Mutations in a minibinder designed against SdhE

The binder covers a largely helical, highly charged surface of the FAD assembly factor SdhE from Maricaulaceae, together with neighboring loops. It is an 89-residue minibinder with three helices. All structures are computed, and every verdict on binding comes from a prediction rather than a measurement.

Target sequence, possibly one domain of the protein: MSDNPFSDPNTPIDPQDRLKRLTFRAWRRGFKEADLIMGRFADTKLYSLSAEEVDEFERLLDAPDTEVYGWICGTIETPPNYEGPVLDALKAFDFEALADQGDGPSS

Starting binder: QNKYEFLYDEEFLKAVRKMEDRLYYVYVKLKNEKNKEIKEKIYKKYIKKLNKQYIKELKKFESKEEKKFYRSRYIKYLISLIEVLKRNQ

A model of the two together, with the target as the first chain:
């Protein structure tokens, strides 16, 4: 875990803490549909991603939620600099198959 | 198109990331603390720091869209802190 971000935001992050932080962020999006897609993807797939794929996931979390949702659903054209294997996996992700399990944020 | 990713200011995204890191830090401290009185003390200490930084950062943004995005994320994370405070009471 990074030390105290109130005083030193540049402290190196433990790789395991990084994934927990991304999962936390993934579940806390601007609307419920984005929560479910990004949060459930993080809960089920994030720990199997390569370091480069984790970087891609983080960039997607930084982007506007309405745009990312539109790219995933195919209603908005994906900009070339956001294309990648994680976005491809998100487009194919059956997040609704998990909806009946009553899962919410675990982190 | 230039309306979304090209309009994202690096300084804006940096401010959002810093806010998210601070809220996550407090979330973990609250989640890991089992003593009710200490947990409340941690919350009261850090909520003052979080709100002060939130107001400071919000004043820097010129557009209503940036302010709305930042506020929306801040509130979403604050709800998570409140949920942790209420859990197992």
């Amino acid at each position: 875990m990074s030390d105290n971000p109130f005083s030193d935001p540049n402290t190196p992050i433990d790789p395991q803490d990084r994934l927990k932080r991304l999962t936390f962020r993934a579940w806390r999006r601007g609307f419920k549909e984005a929560d479910l897609i990004m949060g459930r993807f993080a809960d089920t797939k994030l720990y199997s991603l390569s370091a480069e794929e984790v970087d891609e996931f983080e960039r997607l979390l930084d982007a506007p939620d309405t745009e990312v949702y539109g790219w995933i659903c195919g209603t908005i054209e994906t900009p070339p600099n956001y294309e990648g294997p994680v976005l491809d996996a998100l487009k194919a992700f059956d997040f609704e198959a998990l909806a009946d399990q009553g899962d919410g944020p675990s982190s | 198109q230039n309306k979304y990713e090209f309009l994202y200011d690096e300084e804006f995204l940096k401010a959002v990331r810093k806010m998210e890191d601070r809220l996550y830090y407090v979330y973990v401290k609250l989640k890991n603390e089992k003593n009710k009185e200490i947990k409340e003390k941690i919350y009261k200490k850090y909520i003052k720091k979080l709100n002060k930084q939130y107001i400071k950062e919000l004043k820097k943004f010129e557009s209503k869209e940036e302010k709305k995005f930042y506020r929306s994320r801040y509130i979403k994370y604050l709800i998570s802190l409140i949920e942790v405070l209420k859990r197992n009471q």

Binder helix 1 lies along the target's Arg21, Phe24 and Arg25, helix 2 meets target Phe6, and helix 3 rests against target Arg28. Each design is built on and compared with the template, meaning the best binder so far. Mutations always refer to the binder.

Y4F+R17Y+R22Q is predicted to diminish binding greatly. No reliable pose emerges. In the template, binder Tyr4 hydrogen-bonds to target Glu67, binder Arg17 forms a salt bridge with target Asp62, and binder Arg22 lies against target Pro5 and Phe6. Removing a hydroxyl and two positive charges could disturb all these contacts, but the effects cannot be separated.

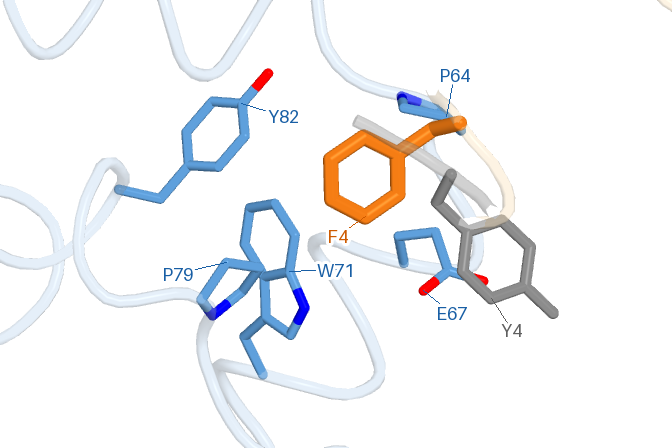
Y4F is shown near target Pro64, Glu67 and Trp71, with the old side chain gray, the new one orange and target residues blue. Dashes in these pictures mark polar contacts in a single prediction; the text goes by what most predictions agree on, which may be fewer bonds.

With R22F+Y77H, the binder is much less likely to bind, by the model. Its Phe22 keeps the contacts with target Pro5 and Phe6, while its His77 stays on target Phe24 but exchanges target Arg28 for Arg25. The pose moves, and binder Tyr25 leaves target Asn4, Pro5 and Phe6, so the cost may extend beyond the mutated sites.

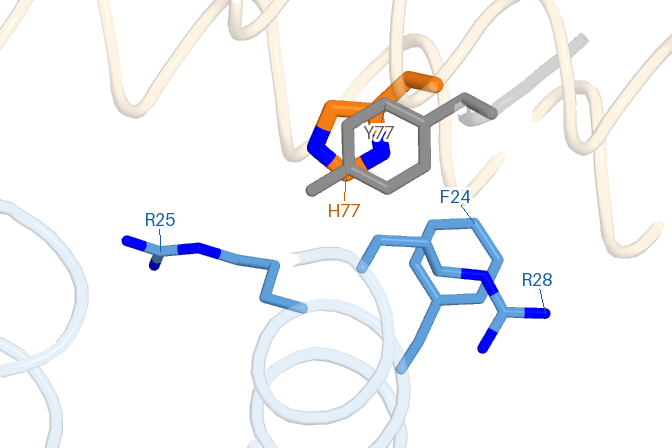
Y77H is shown with target Phe24, Arg25 and Arg28.

R17Q+E20D+V26T brings a large drop in predicted binding. Neutral binder Gln17 loses the salt bridge to target Asp62 and only grazes target Ile13. Binder Asp20 still pairs with target Arg25, but the more polar Thr26 of the binder hardly reaches target Phe6. The lost charge pair and looser hydrophobic contact are both plausible causes.

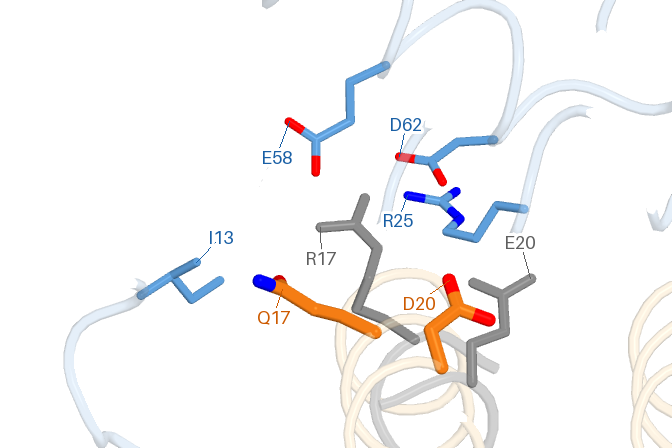
E20D and R17Q are shown with target Ile13, Arg25, Glu58 and Asp62.

K3Y+L13I+Y25E is predicted to boost binding. Binder Tyr25 had spread across the target's N-terminal residues. Glutamate instead forms a salt bridge with target Arg21 and hydrogen-bonds to the side chain and backbone of target Ser7, a good chemical match for a carboxylate. Binder Tyr3 gains contact with target Glu67, and binder Ile13 sits closer against target Asp62 than leucine did. This design becomes the template.

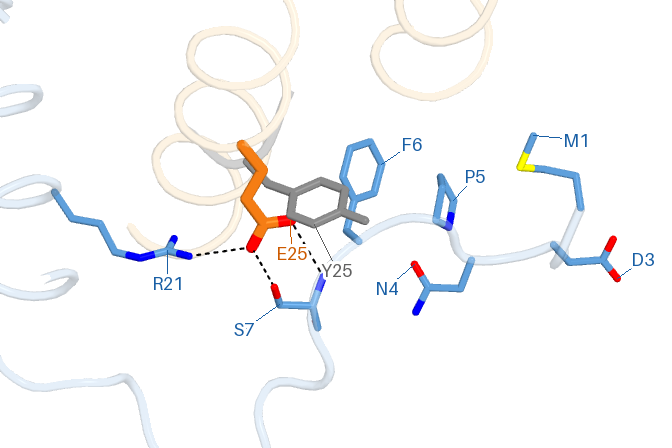
Y25E is shown with target Pro5, Phe6, Ser7 and Arg21.

Q1H+E25Y leaves the binder less likely to bind, by the model. Binder position 1 has no stable target contact either way. The restored tyrosine returns to target Asn4, Pro5 and Phe6, giving up the bonds to target Ser7 and Arg21. This near-reversal suggests that binder Glu25 contributed to the preceding gain.

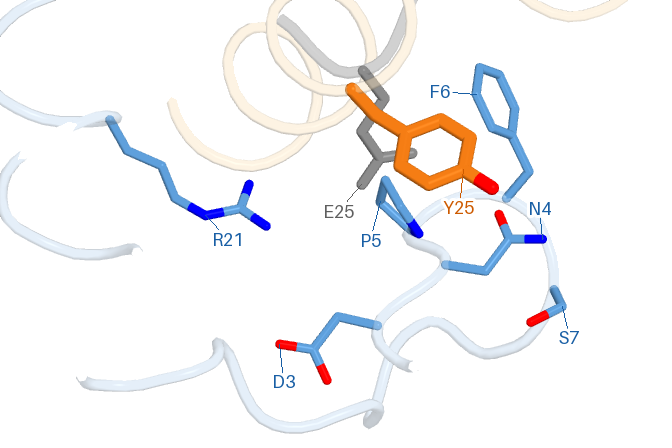
E25Y is shown with target Asn4, Pro5, Phe6, Ser7 and Arg21.

For D21N+Y24Q, predicted binding falls sharply. The model cannot place the binder with confidence. In the template, binder Asp21 pairs with target Arg21, while binder Tyr24 covers target Lys20, Arg21 and Phe24 and hydrogen-bonds to target Asp17. The amides supply neither the negative charge nor the broad ring, and either loss could matter.

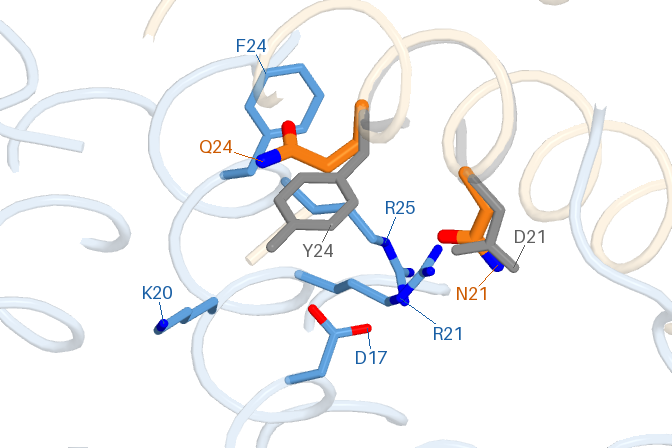
Y24Q and D21N, laid onto the template's pose, are shown with target Asp17, Lys20, Arg21 and Phe24.

K18R+F69H makes the binder more likely to bind, by the model. Neither old residue has a stable target contact, and of the new ones only binder His69 brushes the target, at Asp62. The pose shifts, bringing binder Arg17 against target Glu58, while binder Arg73 loses its salt bridge to target Asp65. Direct contacts do not explain the gain, which may be indirect. Both mutations enter the template.

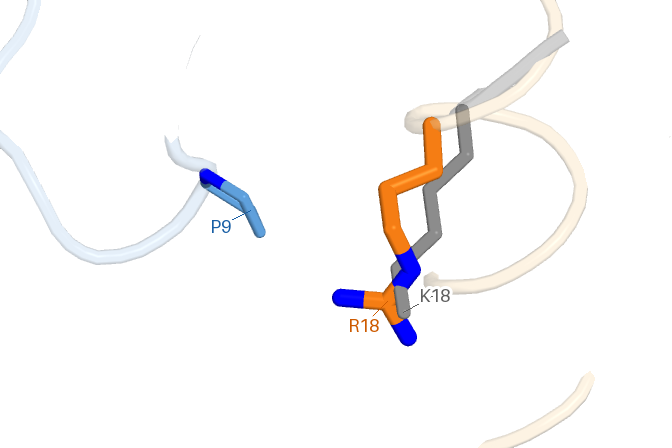
K18R is shown with target Pro9.

R22L+V26F+K31Q is predicted to weaken binding considerably. Binder Arg22 and Val26 had both touched target Phe6, and binder Lys31 had hydrogen-bonded to the backbone of target Ser107. None of the replacements holds a lasting contact. The pose moves, and binder Glu25 loses its backbone bond to target Ser7. Extra hydrophobic bulk apparently does not guarantee a fit around target Phe6.

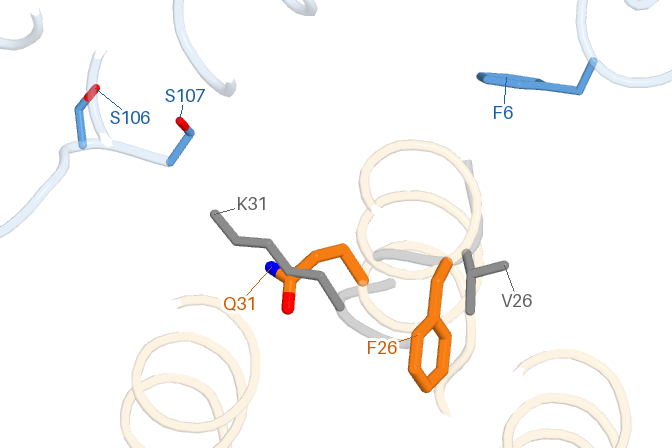
K31Q and V26F are shown with target Phe6, Ser106 and Ser107.

L50I+K52Y lowers predicted binding. Binder Ile50 touches target Phe6 as leucine did, and binder position 52 stays clear of the target. The contacts offer little explanation, although isoleucine branches nearer the backbone and may suit the helix or the neighboring ring less well.

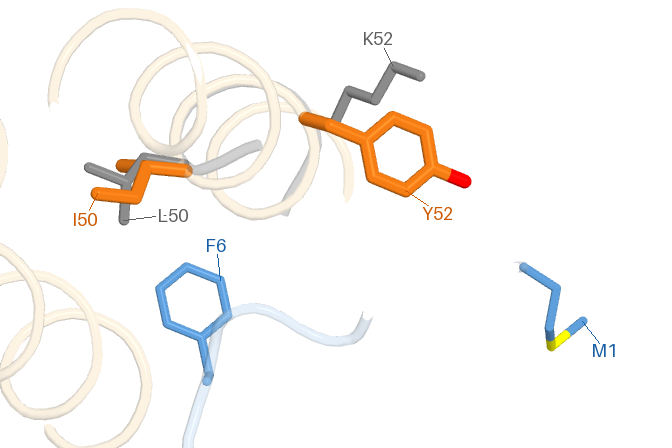
L50I and K52Y are shown with target Met1 and Phe6.

By the model, N2S+R22F+K31E is less likely to bind. Binder Ser2, like the asparagine before it, has no settled contact. Binder Phe22 reaches target Pro5 as well as Phe6, but binder Glu31 loses the hold on target Ser107, whose backbone oxygens should suit lysine better than an acid. In the shifted pose, binder Glu25 also loses its backbone bond to target Ser7.

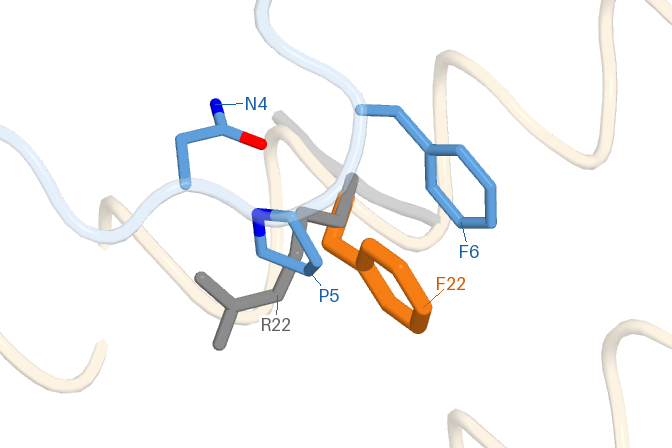
R22F is shown with target Asn4, Pro5 and Phe6.

L50T+S80E is predicted to diminish binding substantially. Binder Thr50 still meets target Phe6, though with less hydrophobic surface. Binder Glu80 replaces serine's hydrogen bond to target Arg28 with a salt bridge, while binder Lys76 loses its salt bridge to target Asp35. The new acid may compete for that lysine, one helical turn away, but the threonine could equally be responsible.

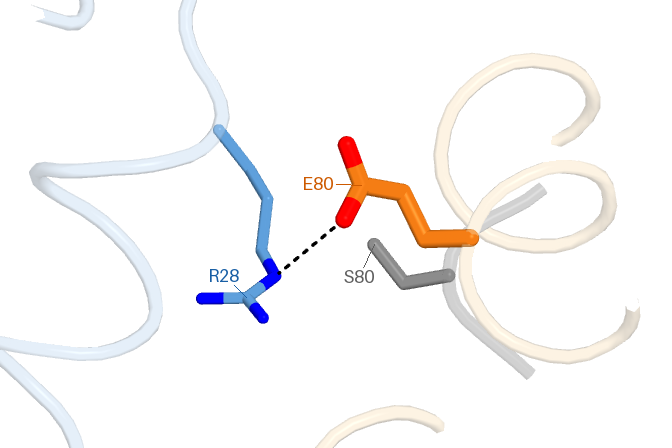
S80E is shown with target Arg28.

L7R+E20L+Y24L is far less likely to bind, by the model. It yields no dependable pose. In the template, binder Leu7 touches target Pro64, binder Glu20 pairs with target Arg25, and binder Tyr24 lies over target Lys20, Arg21 and Phe24. Leucines can reproduce neither the charge pair nor the flat aromatic face, which probably leaves this basic patch poorly matched.

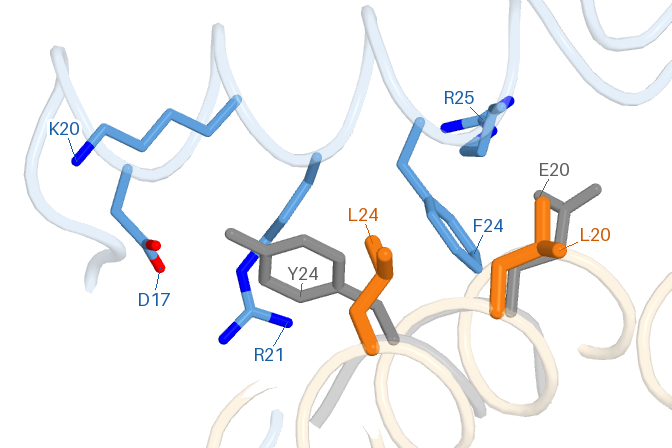
Y24L and E20L, laid onto the template's pose, are shown with target Lys20, Arg21, Phe24 and Arg25.

N2S+Y27D leaves predicted binding about the same. Binder position 2 remains out of contact. Binder Asp27 keeps touching target Phe24 but lacks the tyrosine's hydrogen bonds to target Arg28 and Ser107. Those bonds seem dispensable, or are offset by binder Tyr24 regaining its bond to target Asp17. The template is retained.

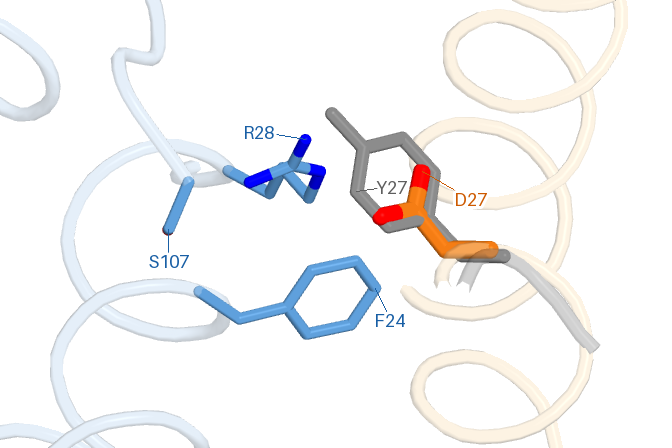
Y27D is shown with target Phe24, Arg28 and Ser107.

Y4E+Y77H+Q89N is predicted to diminish binding. Binder position 4 loses a marginal contact with target Pro79, and binder position 89 has none to lose. Binder His77 keeps tyrosine's partners, target Phe24 and Arg28, but the pose shifts and binder Arg17 no longer lies against target Glu58. The smaller ring may support the pose less well, although Y77H is not isolated here or earlier.

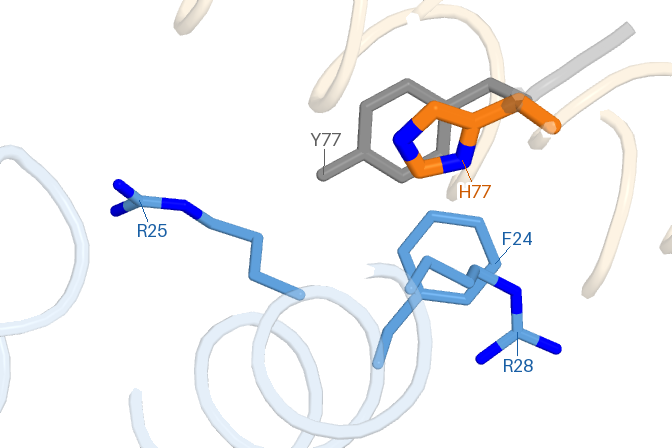
Y77H is shown with target Phe24, Arg25 and Arg28.

With D21E+E25Y+R73D, the predicted loss of binding is large. No convincing pose is found. The mutations lengthen one acid that pairs with target Arg21, remove the other, and reverse the charge of binder Arg73, which had hydrogen-bonded to the backbone of target Arg28. Since binder Tyr25 allowed a pose earlier, the other mutations probably contribute, even though aspartate should relieve repulsion from target Arg29.

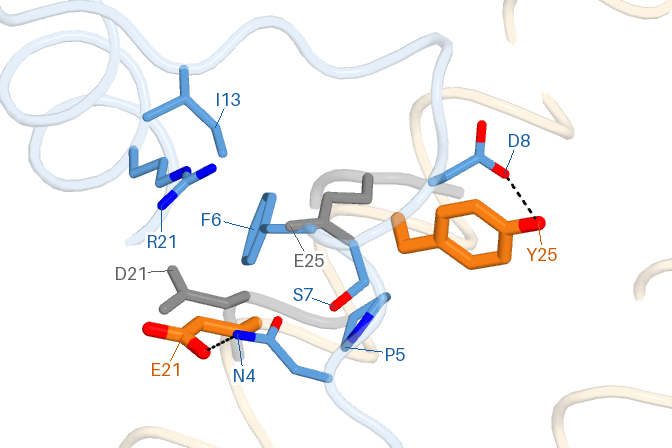
E25Y and D21E are shown with target Phe6, Ser7, Ile13 and Arg21.

I13H+R17K makes binding much less likely, by the model. Binder His13 preserves the contact with target Asp62. Binder Arg17 had bridged both target Glu58 and Asp62, whereas lysine pairs only with Glu58 and remains near the like-charged target Arg25. Arginine's broad guanidinium group seems better suited to spanning these acids, though the histidine may share the cost.

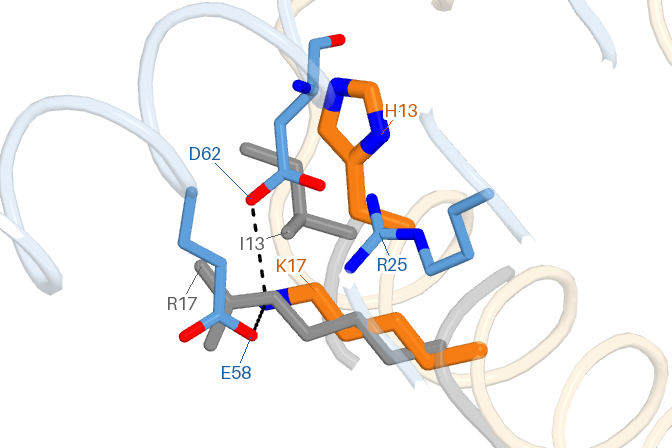
R17K and I13H are shown with target Arg25, Glu58 and Asp62.

L7R+I82Y produces no appreciable change in predicted binding. Binder Arg7 keeps leucine's contact with target Pro64 and adds a salt bridge to target Glu67 and a backbone hydrogen bond to target Tyr82. Binder position 82 stays off the interface. The extra bonds bring no net gain and the template stands, but this tolerance suggests that the earlier L7R design suffered mainly from E20L, Y24L or both.

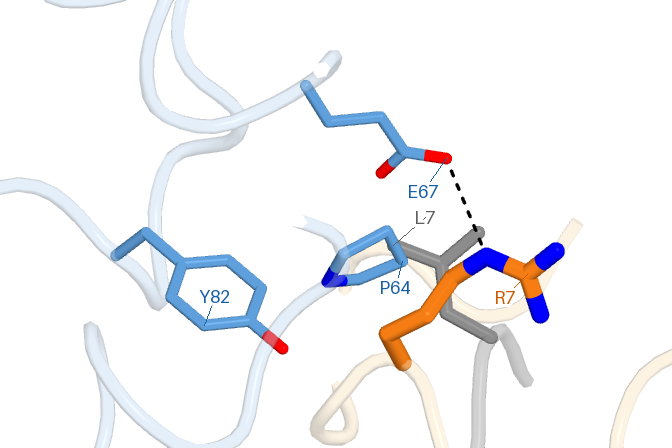
L7R is shown with target Pro64, Glu67 and Tyr82.

F6V+Q53E is about as likely to bind as the template, by the model. Neither binder position engages the target consistently before or after mutation, which fits the neutral result. These mutations are not carried forward.

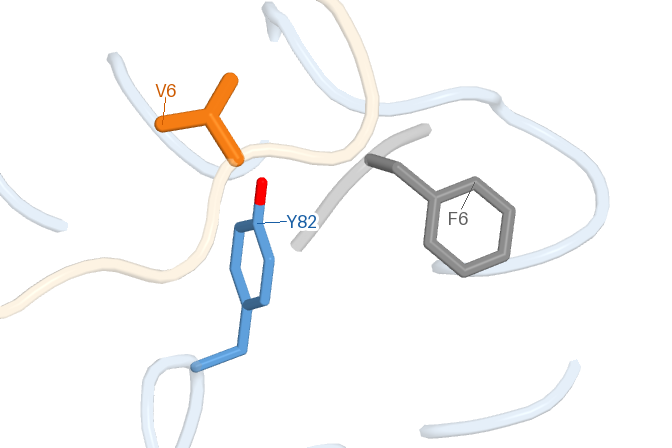
F6V is shown with target Tyr82, with the old binder laid onto the new pose.

The best design overall carries K3Y+L13I+K18R+Y25E+F69H. It has a confidently modelled interface and is predicted to be far more likely to bind than the starting binder.

Final binder: QNYYEFLYDEEFIKAVRRMEDRLYEVYVKLKNEKNKEIKEKIYKKYIKKLNKQYIKELKKFESKEEKKHYRSRYIKYLISLIEVLKRNQ

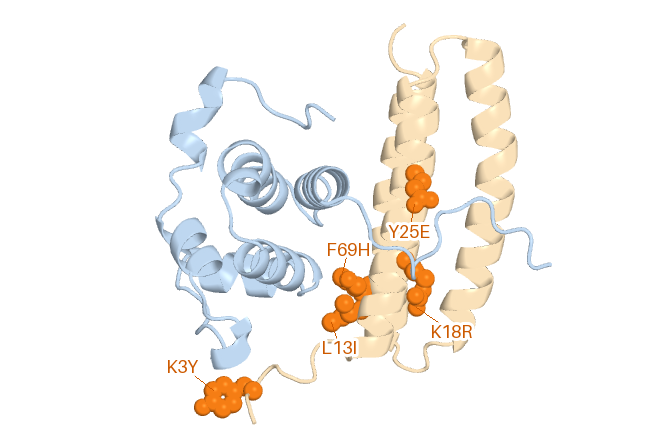
The final complex shows the target in pale blue and the binder in pale orange, with side chains that differ from the start as orange spheres.

The predictions favor a binder whose first helix matches the target's charges closely, although combined mutations leave individual contributions uncertain. Acids at binder positions 20, 21 and 25 meet target Arg25 and Arg21, with binder Glu25 also bonding to target Ser7. Binder Tyr24 supplies an aromatic face for target Lys20, Arg21 and Phe24, and arginine at binder position 17 spans target Glu58 and Asp62.

Around this center, the model favors keeping binder Arg22, Val26 and Leu50 against target Phe6, and binder Lys31 at target Ser107. On helix 3, it favors Tyr77 and a small polar Ser80 against target Arg28, with binder Lys76 free to pair with target Asp35. Binder Arg18 and His69 are favored together without a clear contact explanation, while binder positions 2, 6, 7, 27, 53 and 82 appear to tolerate the replacements tried.

The predictions argue against neutralizing the central acids, removing the ring at binder position 24, or exchanging binder Arg17 even for lysine. They also caution against altering the side chains around target Phe6, and against expecting an added salt bridge at the edge of the interface to improve binding by itself.